# Nanobody variants against a Pseudomonas NUDIX hydrolase

The target was a NUDIX hydrolase from Pseudomonas.

Target sequence: MKLRATVICKRDGQVLYVRKPKSRWALPGGKIESGETPVQAAVRELSEETGLVNLDLLYLAAYEKDEVTHYVFMTQVPSSIEPSPQNEISACKWLASKNLGDLKASSATKTIVKSYALQG

Starting nanobody, numbered sequentially along the chain: EVQLVESGGRLVRTGGSLRLSCAASGFSISGYSMGWFRQAPGKEREVVAAINRTGSLTWHADFVKGRFTISRDNAKNTVYLQMNSLKPEDTAVYYCAAGDLNNPNPEYKYWGQGTQVTVSS

Co-folded model of the target and the binder:
């Protein structure tokens, strides 16, 4: 069983996605490490992948599929700060939820967004 | 003893409005995120809205967006759900819940007993 923290970052009706080179788009997030709470992992992954820091997070729900549990958080990103790809992330992009069908993303990412952020 | 007590549920007509209250005792809600959930007969309980400790961050499910608004008054130790433009499909028992994000399991931990909202056509 794998535990992951996954963050829906919202701004102006859009959701933030990240990708590694040659990979599908995904929500920011990653494996919860030994000794971390889910919120601590969410904060760490946002910083490591996007450079976003000092954001309040709100826990929404757990999503489980294929022996992976996603603890799903949301946050709002002020227009005064911009996410940027960090470390192993090659790109970040904002996409309106209505355009989710055009995004090459994992099924977990699409399902989570449809469940908790379809109307932005 | 920790308690969450919902109130304000009643019968209203389609298009009507209600305000639900959730009064906490035995703890201060200022340290907790809060949520409203609902459960209709024969259906799974579902999250309706959530709010962080300060009220600076809120979330509403798409099926109520634009119609319902969660808020909190930490000084009164109370969380609210303002429900406008009610539809028959909003008929359910509504529950208030509290969660602590610093817990290793972030699930909502404390729950009220619920208040019935019935929307007639």
């Amino acid at each position: 069983m794998k535990l992951r923290a996954t963050v829906i970052c919202k701004r102006d009706g859009q959701v933030l996605y990240v990708r590694k080179p040659k990979s599908r788009w995904a929500l920011p997030g990653g494996k919860i490490e030994s000794g971390e709470t889910p919120v601590q992992a969410a904060v760490r992954e946002l910083s490591e992948e996007t450079g976003l820091v000092n954001l309040d997070l709100l826990y929404l729900a757990a999503y489980e599929k294929d022996e992976v549990t996603h603890y799903v958080f949301m946050t709002q990103v002020p227009s005064s700060i911009e996410p940027s790809p960090q470390n192993e992330i090659s790109a970040c992009k904002w996409l309106a939820s209505k355009n989710l069908g055009d995004l090459k993303a994992s099924s977990a990412t699409k399902t989570i967004v449809k469940s908790y952020a379809l109307q932005g | 003893e920790v308690q969450l007590v919902e109130s304000g549920g009643r019968l209203v007509r389609t298009g009507g409005s209600l305000r639900l209250s959730c009064a906490a005792s035995g703890f201060s809600i200022s340290g907790y995120s809060m949520g409203w959930f609902r459960q209709a007969p024969g259906k799974e309980r579902e999250v309706v809205a959530a709010i962080n400790r300060t009220g600076s961050l809120t979330w509403h499910a798409d099926f109520v967006k634009g119609r319902f608004t969660i808020s909190r008054d930490n000084a009164k130790n109370t969380v609210y759900l303002q429900m406008n433009s009610l539809k028959p499909e909003d008929t359910a028992v509504y529950y208030c819940a509290a969660g602590d994000l610093n817990n290793p399991n972030p699930e909502y931990k404390y729950w009220g007993q619920g208040t019935q909202v019935t929307v007639s056509s």

All structures and outcomes here were computed, and none was measured.

## Trial 1: Leu57→Thr

The binder's Leu57, in CDR2, lay against target Leu57, Leu58, Met74, Thr75 and Gln76. What Leu57→Thr did was sharply reduce predicted binding, so the starting design remained the reference, the best design so far.

Threonine lost target Leu57 but hydrogen-bonded to the Gln76 backbone, while binder Asn52 and Arg53 engaged target Asp56. These contacts did not explain so large a loss.

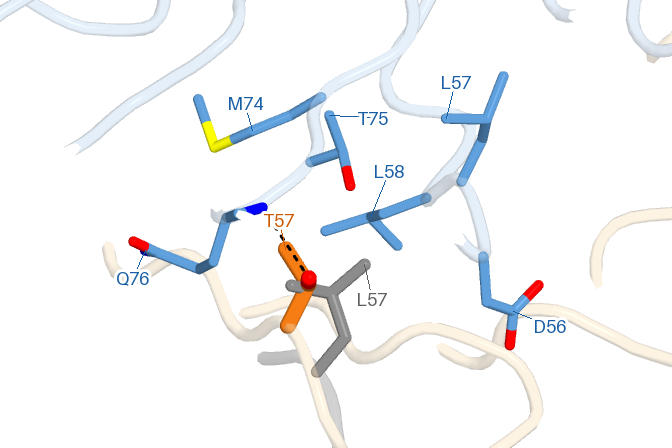
Leu57→Thr, with the old side chain gray, the new one orange, and target residues including Leu58, Met74 and Gln76 blue. Each close-up shows one of several predicted models, with close polar atoms joined by dashes; the text follows the consensus of the predictions, so the two can differ.

## Trial 2: Ser33→Tyr

Ser33, in the binder's CDR1, only grazed target Leu58. The Ser33→Tyr variant was predicted to engage the target more strongly than the reference did, and became the new reference.

Tyrosine packed against target Tyr59. Its long aromatic side chain probably spanned a gap that serine could not.

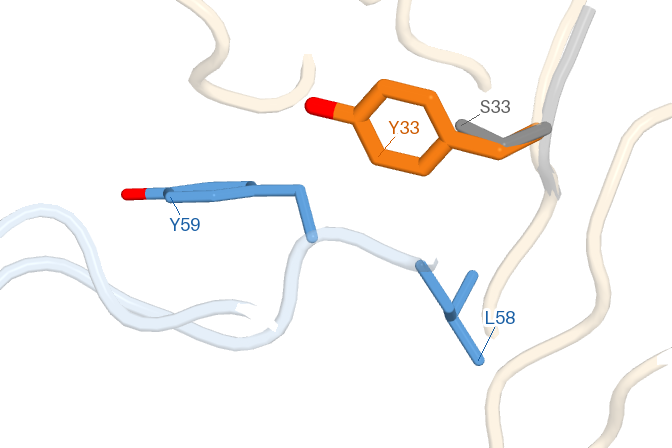
Ser33→Tyr beside target Leu58 and Tyr59.

## Trial 3: Leu57→Thr and Pro104→Ile

Binder Leu57 now touched target Asp56, Leu57, Leu58, Met74 and Gln76, while Pro104 in CDR3 brushed target Pro38. With Leu57→Thr and Pro104→Ile together, computed affinity increased relative to the reference, and both were carried forward.

Thr57 met target Leu58, Met74 and Thr75 and hydrogen-bonded to the Gln76 backbone, while Ile104 skimmed target Glu36, Thr37 and Pro38. Binder Tyr33 reached target Leu58, Asn52 bonded to target Asp56, and Asp62 released target Leu118 and Gln119. Neither replacement could be credited alone, but the contrast with trial 1 suggested that threonine's effect depended on the surrounding sequence.

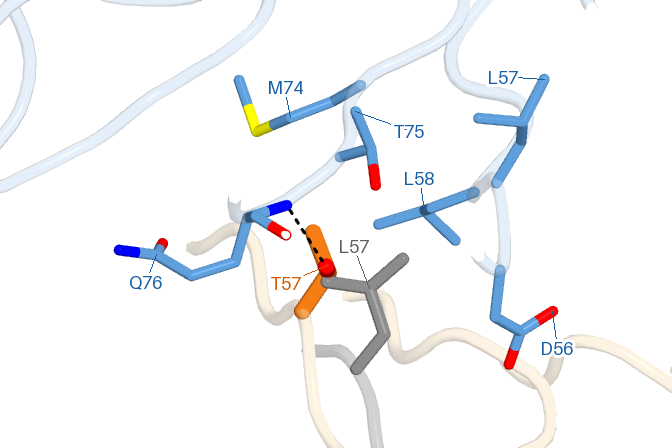
Leu57→Thr among target Asp56, Leu58, Met74, Thr75 and Gln76.

## Trial 4: Tyr33→Ile

Binder Tyr33 rested on target Leu58 and Tyr59. With Tyr33→Ile, the binder's modelled hold on the target loosened greatly, and tyrosine was kept.

Isoleucine retained target Leu58 but lost Tyr59. Like serine, it was probably too short to reach that ring.

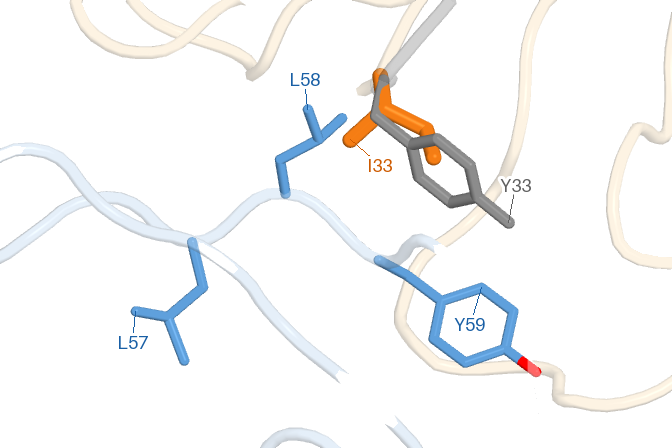
Tyr33→Ile beside target Leu57, Leu58 and Tyr59.

## Trial 5: Thr57→Val

Binder Thr57 sat against target Leu58, Met74 and Thr75 and bonded to the Gln76 backbone. The Thr57→Val mutant was expected to bind less avidly than the reference and was set aside.

Valine, similar in shape but without a hydroxyl, touched target Asp56, Leu58 and Met74 and lost the Gln76 bond. Binder Asn52 also lost its bonds to target Asp56, although binder Ser56 gained one. The cost may have come from this wider rearrangement of CDR2.

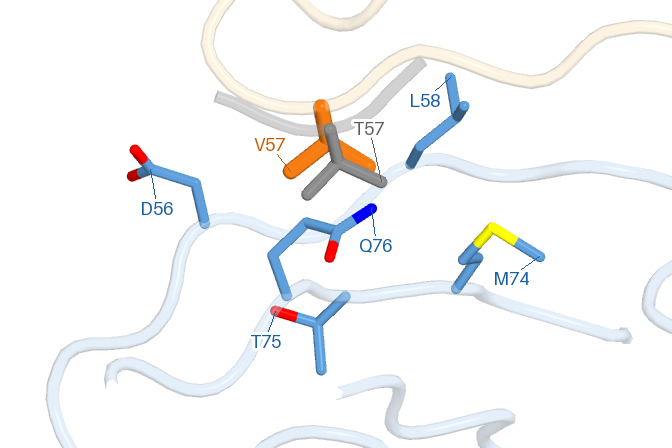
Thr57→Val among target Asp56, Leu58, Met74 and Gln76.

## Trial 6: Arg53→His and Leu101→Ile

Arg53 in CDR2 held target Asp56 through a salt bridge and a backbone hydrogen bond, and Leu101 in CDR3 touched target Val39 and Tyr59. What Arg53→His and Leu101→Ile did together was reduce predicted binding, and neither was kept.

His53 had no lasting contact, and binder Asn52 let go of target Asp56. Ile101 added contacts with target Leu57, Leu58 and Phe73. The polar losses may have outweighed the extra packing, though this trial could not separate them.

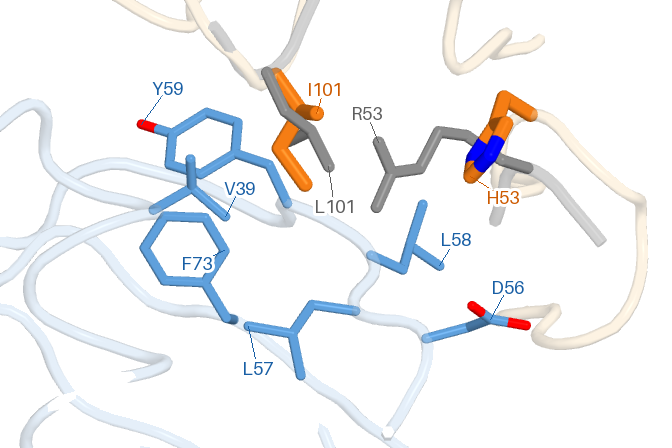
Arg53→His and Leu101→Ile with target Val39, Asp56, Tyr59 and Phe73.

## Trial 7: Tyr33→Trp

The ring of binder Tyr33 contacted target Leu58 and Tyr59. The Tyr33→Trp variant was predicted to engage the target less strongly than the reference did, so tyrosine stayed.

Tryptophan kept both contacts, and binder Asn105 gained a hydrogen bond to target Tyr71. The contacts left the decline unexplained, although the broader ring may have fitted less comfortably.

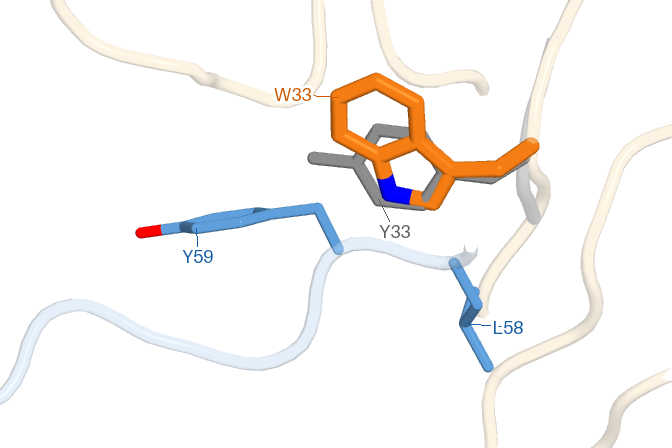
Tyr33→Trp against target Leu58 and Tyr59.

## Trial 8: Asn103→Gln

Asn103, in CDR3, made only glancing contact with target Thr37 and Pro38. For Asn103→Gln, computed affinity roughly matched that of the reference, which was retained.

Glutamine touched the same residues just as lightly. Lengthening an amide at the edge of the interface apparently offered it no new partner.

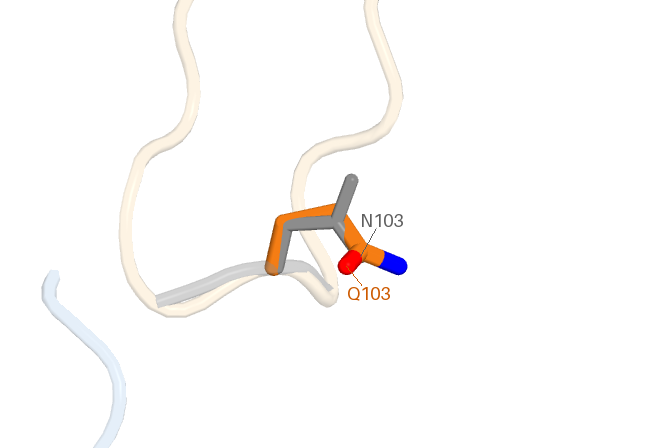
Asn103→Gln, with no target residue near enough to be drawn.

## Trial 9: Trp59→Phe

Trp59, in CDR2, lay against target Leu60, Met74 and Tyr116 and hydrogen-bonded to the Tyr116 backbone. With Trp59→Phe, the modelled hold was essentially unchanged, and the reference stood.

Phenylalanine kept the packing without the hydrogen bond. Elsewhere, binder Leu101 gained target Phe73 and binder Pro106 lost target Pro38. Covering the hydrophobic patch seemed to matter more than the bond.

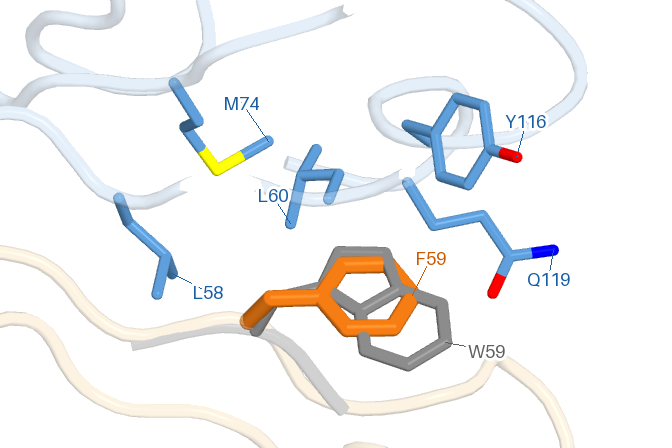
Trp59→Phe near target Leu60, Met74 and Tyr116.

## Trial 10: Arg53→His

Binder Arg53, paired with target Asp56 through both side chain and backbone, was now replaced alone. The Arg53→His mutant was expected to bind far less avidly than the reference and was dropped.

Histidine found no stable partner, binder Asn52 lost its bonds to target Asp56, and Tyr33 left target Leu58. Shorter and mostly uncharged, histidine probably could not support the loop as arginine did. The milder loss in trial 6 suggested that Ile101 had partly compensated there.

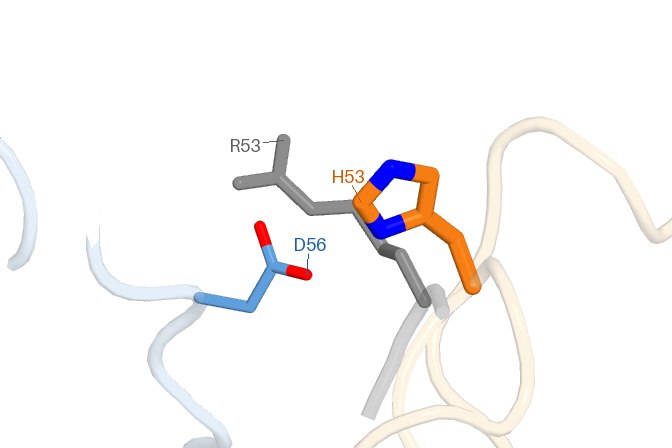
Arg53→His beside target Asp56.

## Trial 11: Thr57→His

Binder Thr57 contacted target Leu58, Met74, Thr75 and the Gln76 backbone. For Thr57→His, computed affinity fell far below that of the reference, and threonine was kept.

Histidine gave up all of these contacts, instead touching target Asp56 and bonding to its backbone. Binder Asn52 and Arg53 also lost contacts. The ring was probably too bulky for the space that threonine occupied.

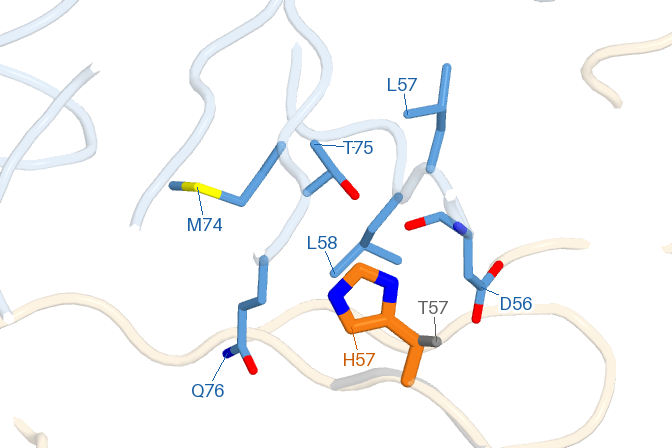
Thr57→His near target Asp56, Leu58, Met74 and Gln76, with the old binder laid onto the new pose.

## Trial 12: Ala50→Trp

Ala50, in CDR2, sat against target Leu58. With Ala50→Trp, the predicted hold loosened greatly, and alanine stayed.

The binder could not be placed reliably, so its new contacts were unknown. A large indole in place of a methyl group plausibly kept the surfaces from closing.

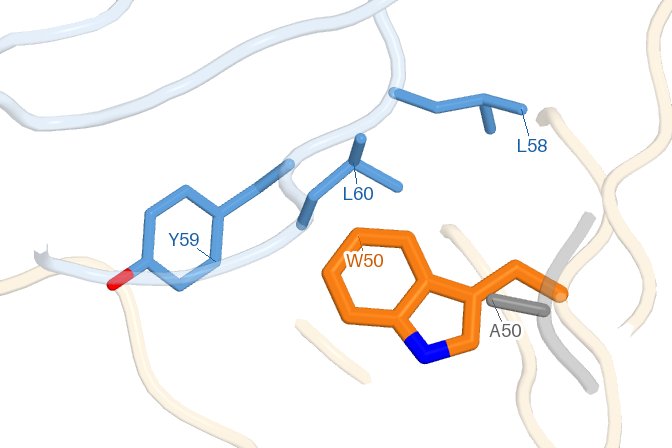
Ala50→Trp with target Leu58, Tyr59 and Leu60.

## Trial 13: Asn52→Leu and Thr54→Asn

In CDR2, Asn52 and Thr54 both touched and hydrogen-bonded to target Asp56, and Asn52 also met target Leu58. The mutant carrying Asn52→Leu and Thr54→Asn was expected to bind far less avidly than the reference and was discarded.

No trustworthy model of the complex emerged. Disruption of the polar network around target Asp56 was a plausible cause, but neither replacement could be singled out.

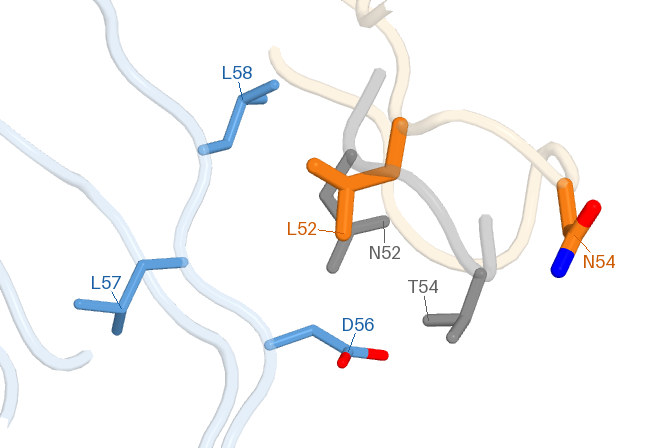
Asn52→Leu and Thr54→Asn with target Asp56, Leu57 and Leu58.

## Trial 14: Asn52→Ser

Binder Asn52 bonded to the side chain and backbone of target Asp56 and leaned on Leu58. What Asn52→Ser did was boost predicted binding, and this variant became the reference.

Serine kept the side-chain bond and the Leu58 contact. Binder Ser56 and Thr57 gained bonds to target Asp56, while Arg53 lost its backbone bond. The smaller polar residue may have let its neighbours settle around the aspartate.

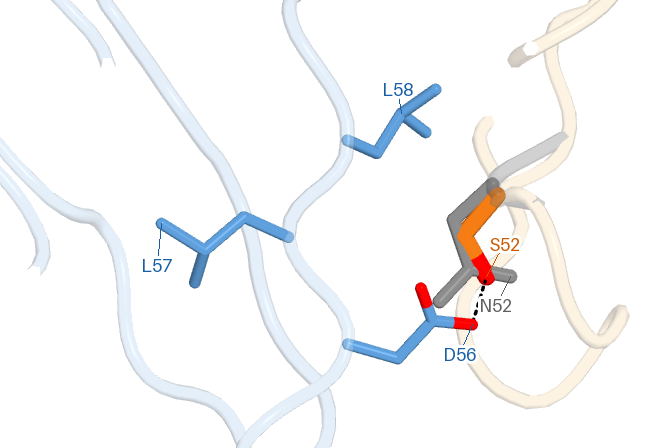
Asn52→Ser beside target Asp56, Leu57 and Leu58.

## Trial 15: Arg53→His

Next to Ser52, binder Arg53 still formed a salt bridge with target Asp56. The Arg53→His variant was predicted to engage the target less strongly than the reference did, so arginine stayed.

Histidine scarcely reached Asp56. Binder Ser52 lost target Leu58, Thr54 lost its backbone bond to target Asp56, and Thr57 lost its bond to target Gln76. Again, the cost seemed to spread through the loop.

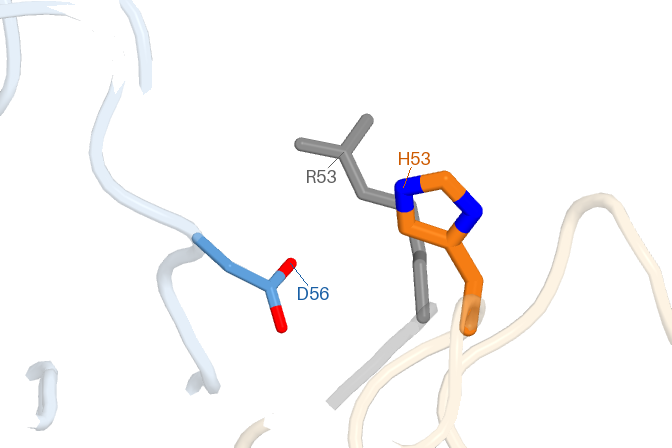
Arg53→His near target Asp56.

## Trial 16: Thr54→Val

Binder Thr54 touched target Asp56 and bonded to it through both hydroxyl and backbone. For Thr54→Val, computed affinity about matched that of the reference, which was kept.

Valine preserved only the packing, and the Arg53 salt bridge disappeared too. New bonds from the backbones of binder Gly55 and Ser56 to target Asp56 may have compensated, suggesting that the salt bridge itself was replaceable.

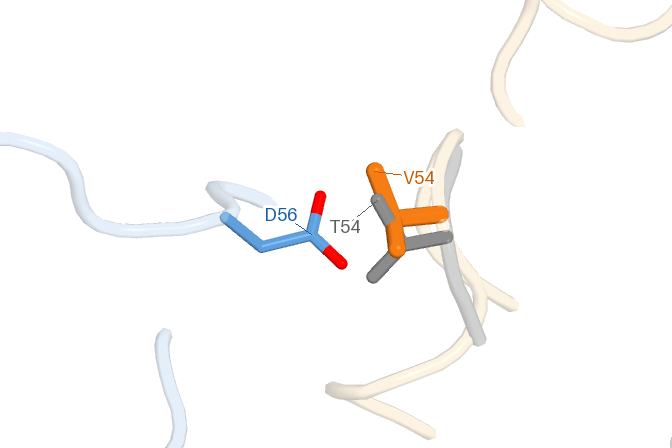
Thr54→Val beside target Asp56.

## Trial 17: Ile104→Val

Ile104, in CDR3, skimmed target Glu36, Thr37 and Pro38. With Ile104→Val, the modelled hold was about the same, and isoleucine remained.

Valine made faint contact with target Thr37, Pro38 and Tyr71. Neither side chain packed firmly, which probably made the size difference unimportant.

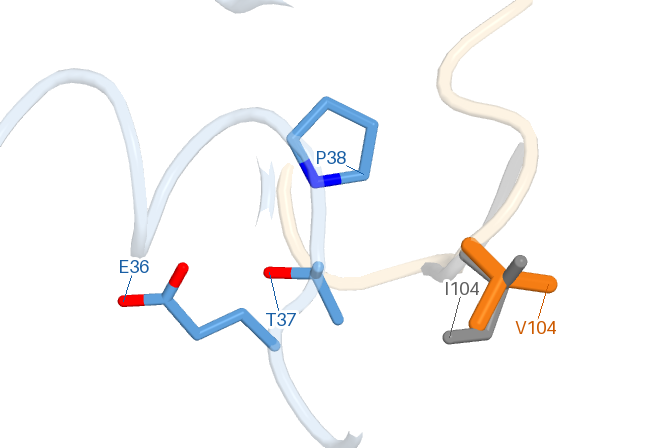
Ile104→Val near target Glu36, Thr37 and Pro38.

## Trial 18: Thr57→Val

Binder Thr57 now bonded to the backbones of target Asp56 and Gln76 and rested on Leu58, Met74 and Thr75. The Thr57→Val mutant was expected to bind about as avidly as the reference, which stayed in place.

Valine lost the bonds but kept all the packing, including the target Thr75 contact it had lost in trial 5. With Ser52 in the loop, shape apparently sufficed.

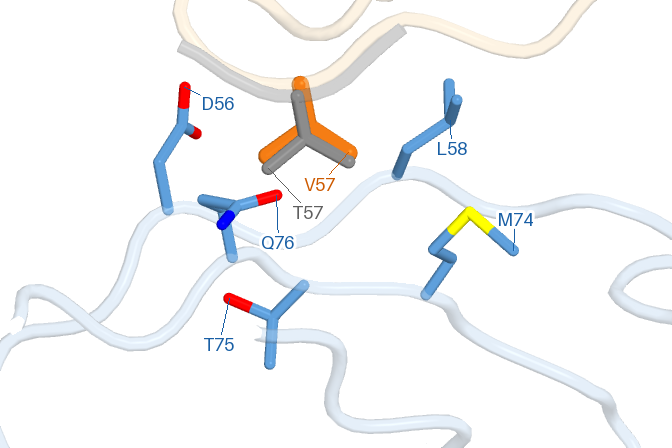
Thr57→Val among target Asp56, Leu58, Met74, Thr75 and Gln76.

## The best design and what the predictions favored

The design from trial 14 ranked best, with predicted binding far stronger than that of the start. It carried Ser33→Tyr, Asn52→Ser, Leu57→Thr and Pro104→Ile, and its interface was modelled with confidence.

Final sequence: EVQLVESGGRLVRTGGSLRLSCAASGFSISGYYMGWFRQAPGKEREVVAAISRTGSTTWHADFVKGRFTISRDNAKNTVYLQMNSLKPEDTAVYYCAAGDLNNINPEYKYWGQGTQVTVSS

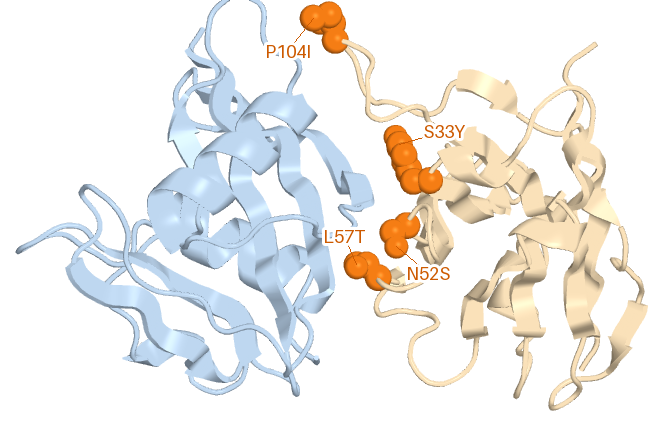
The whole final complex, with the target pale blue, the binder pale orange, and side chains that differ from the start as orange spheres.

The predictions favored close packing over the target's strands. On the binder, that meant tyrosine at 33 to reach target Tyr59, a small residue at 50 against target Leu58, and an aromatic at 59 over target Leu60, Met74 and Tyr116. Position 57 depended on context, with threonine or valine fitting once Ser52 was present. In CDR3, Leu101, Pro106 and Glu107 surrounded target Tyr59, while peripheral positions 103 and 104 tolerated conservative replacements.

Around target Asp56, the predictions favored a polar CDR2, with serine at 52, arginine at 53 and nearby hydrogen-bond donors, although 54 also accepted valine. They disfavored tryptophan at 50, histidine at 53 or 57, isoleucine or tryptophan at 33, and leucine at 52 combined with asparagine at 54.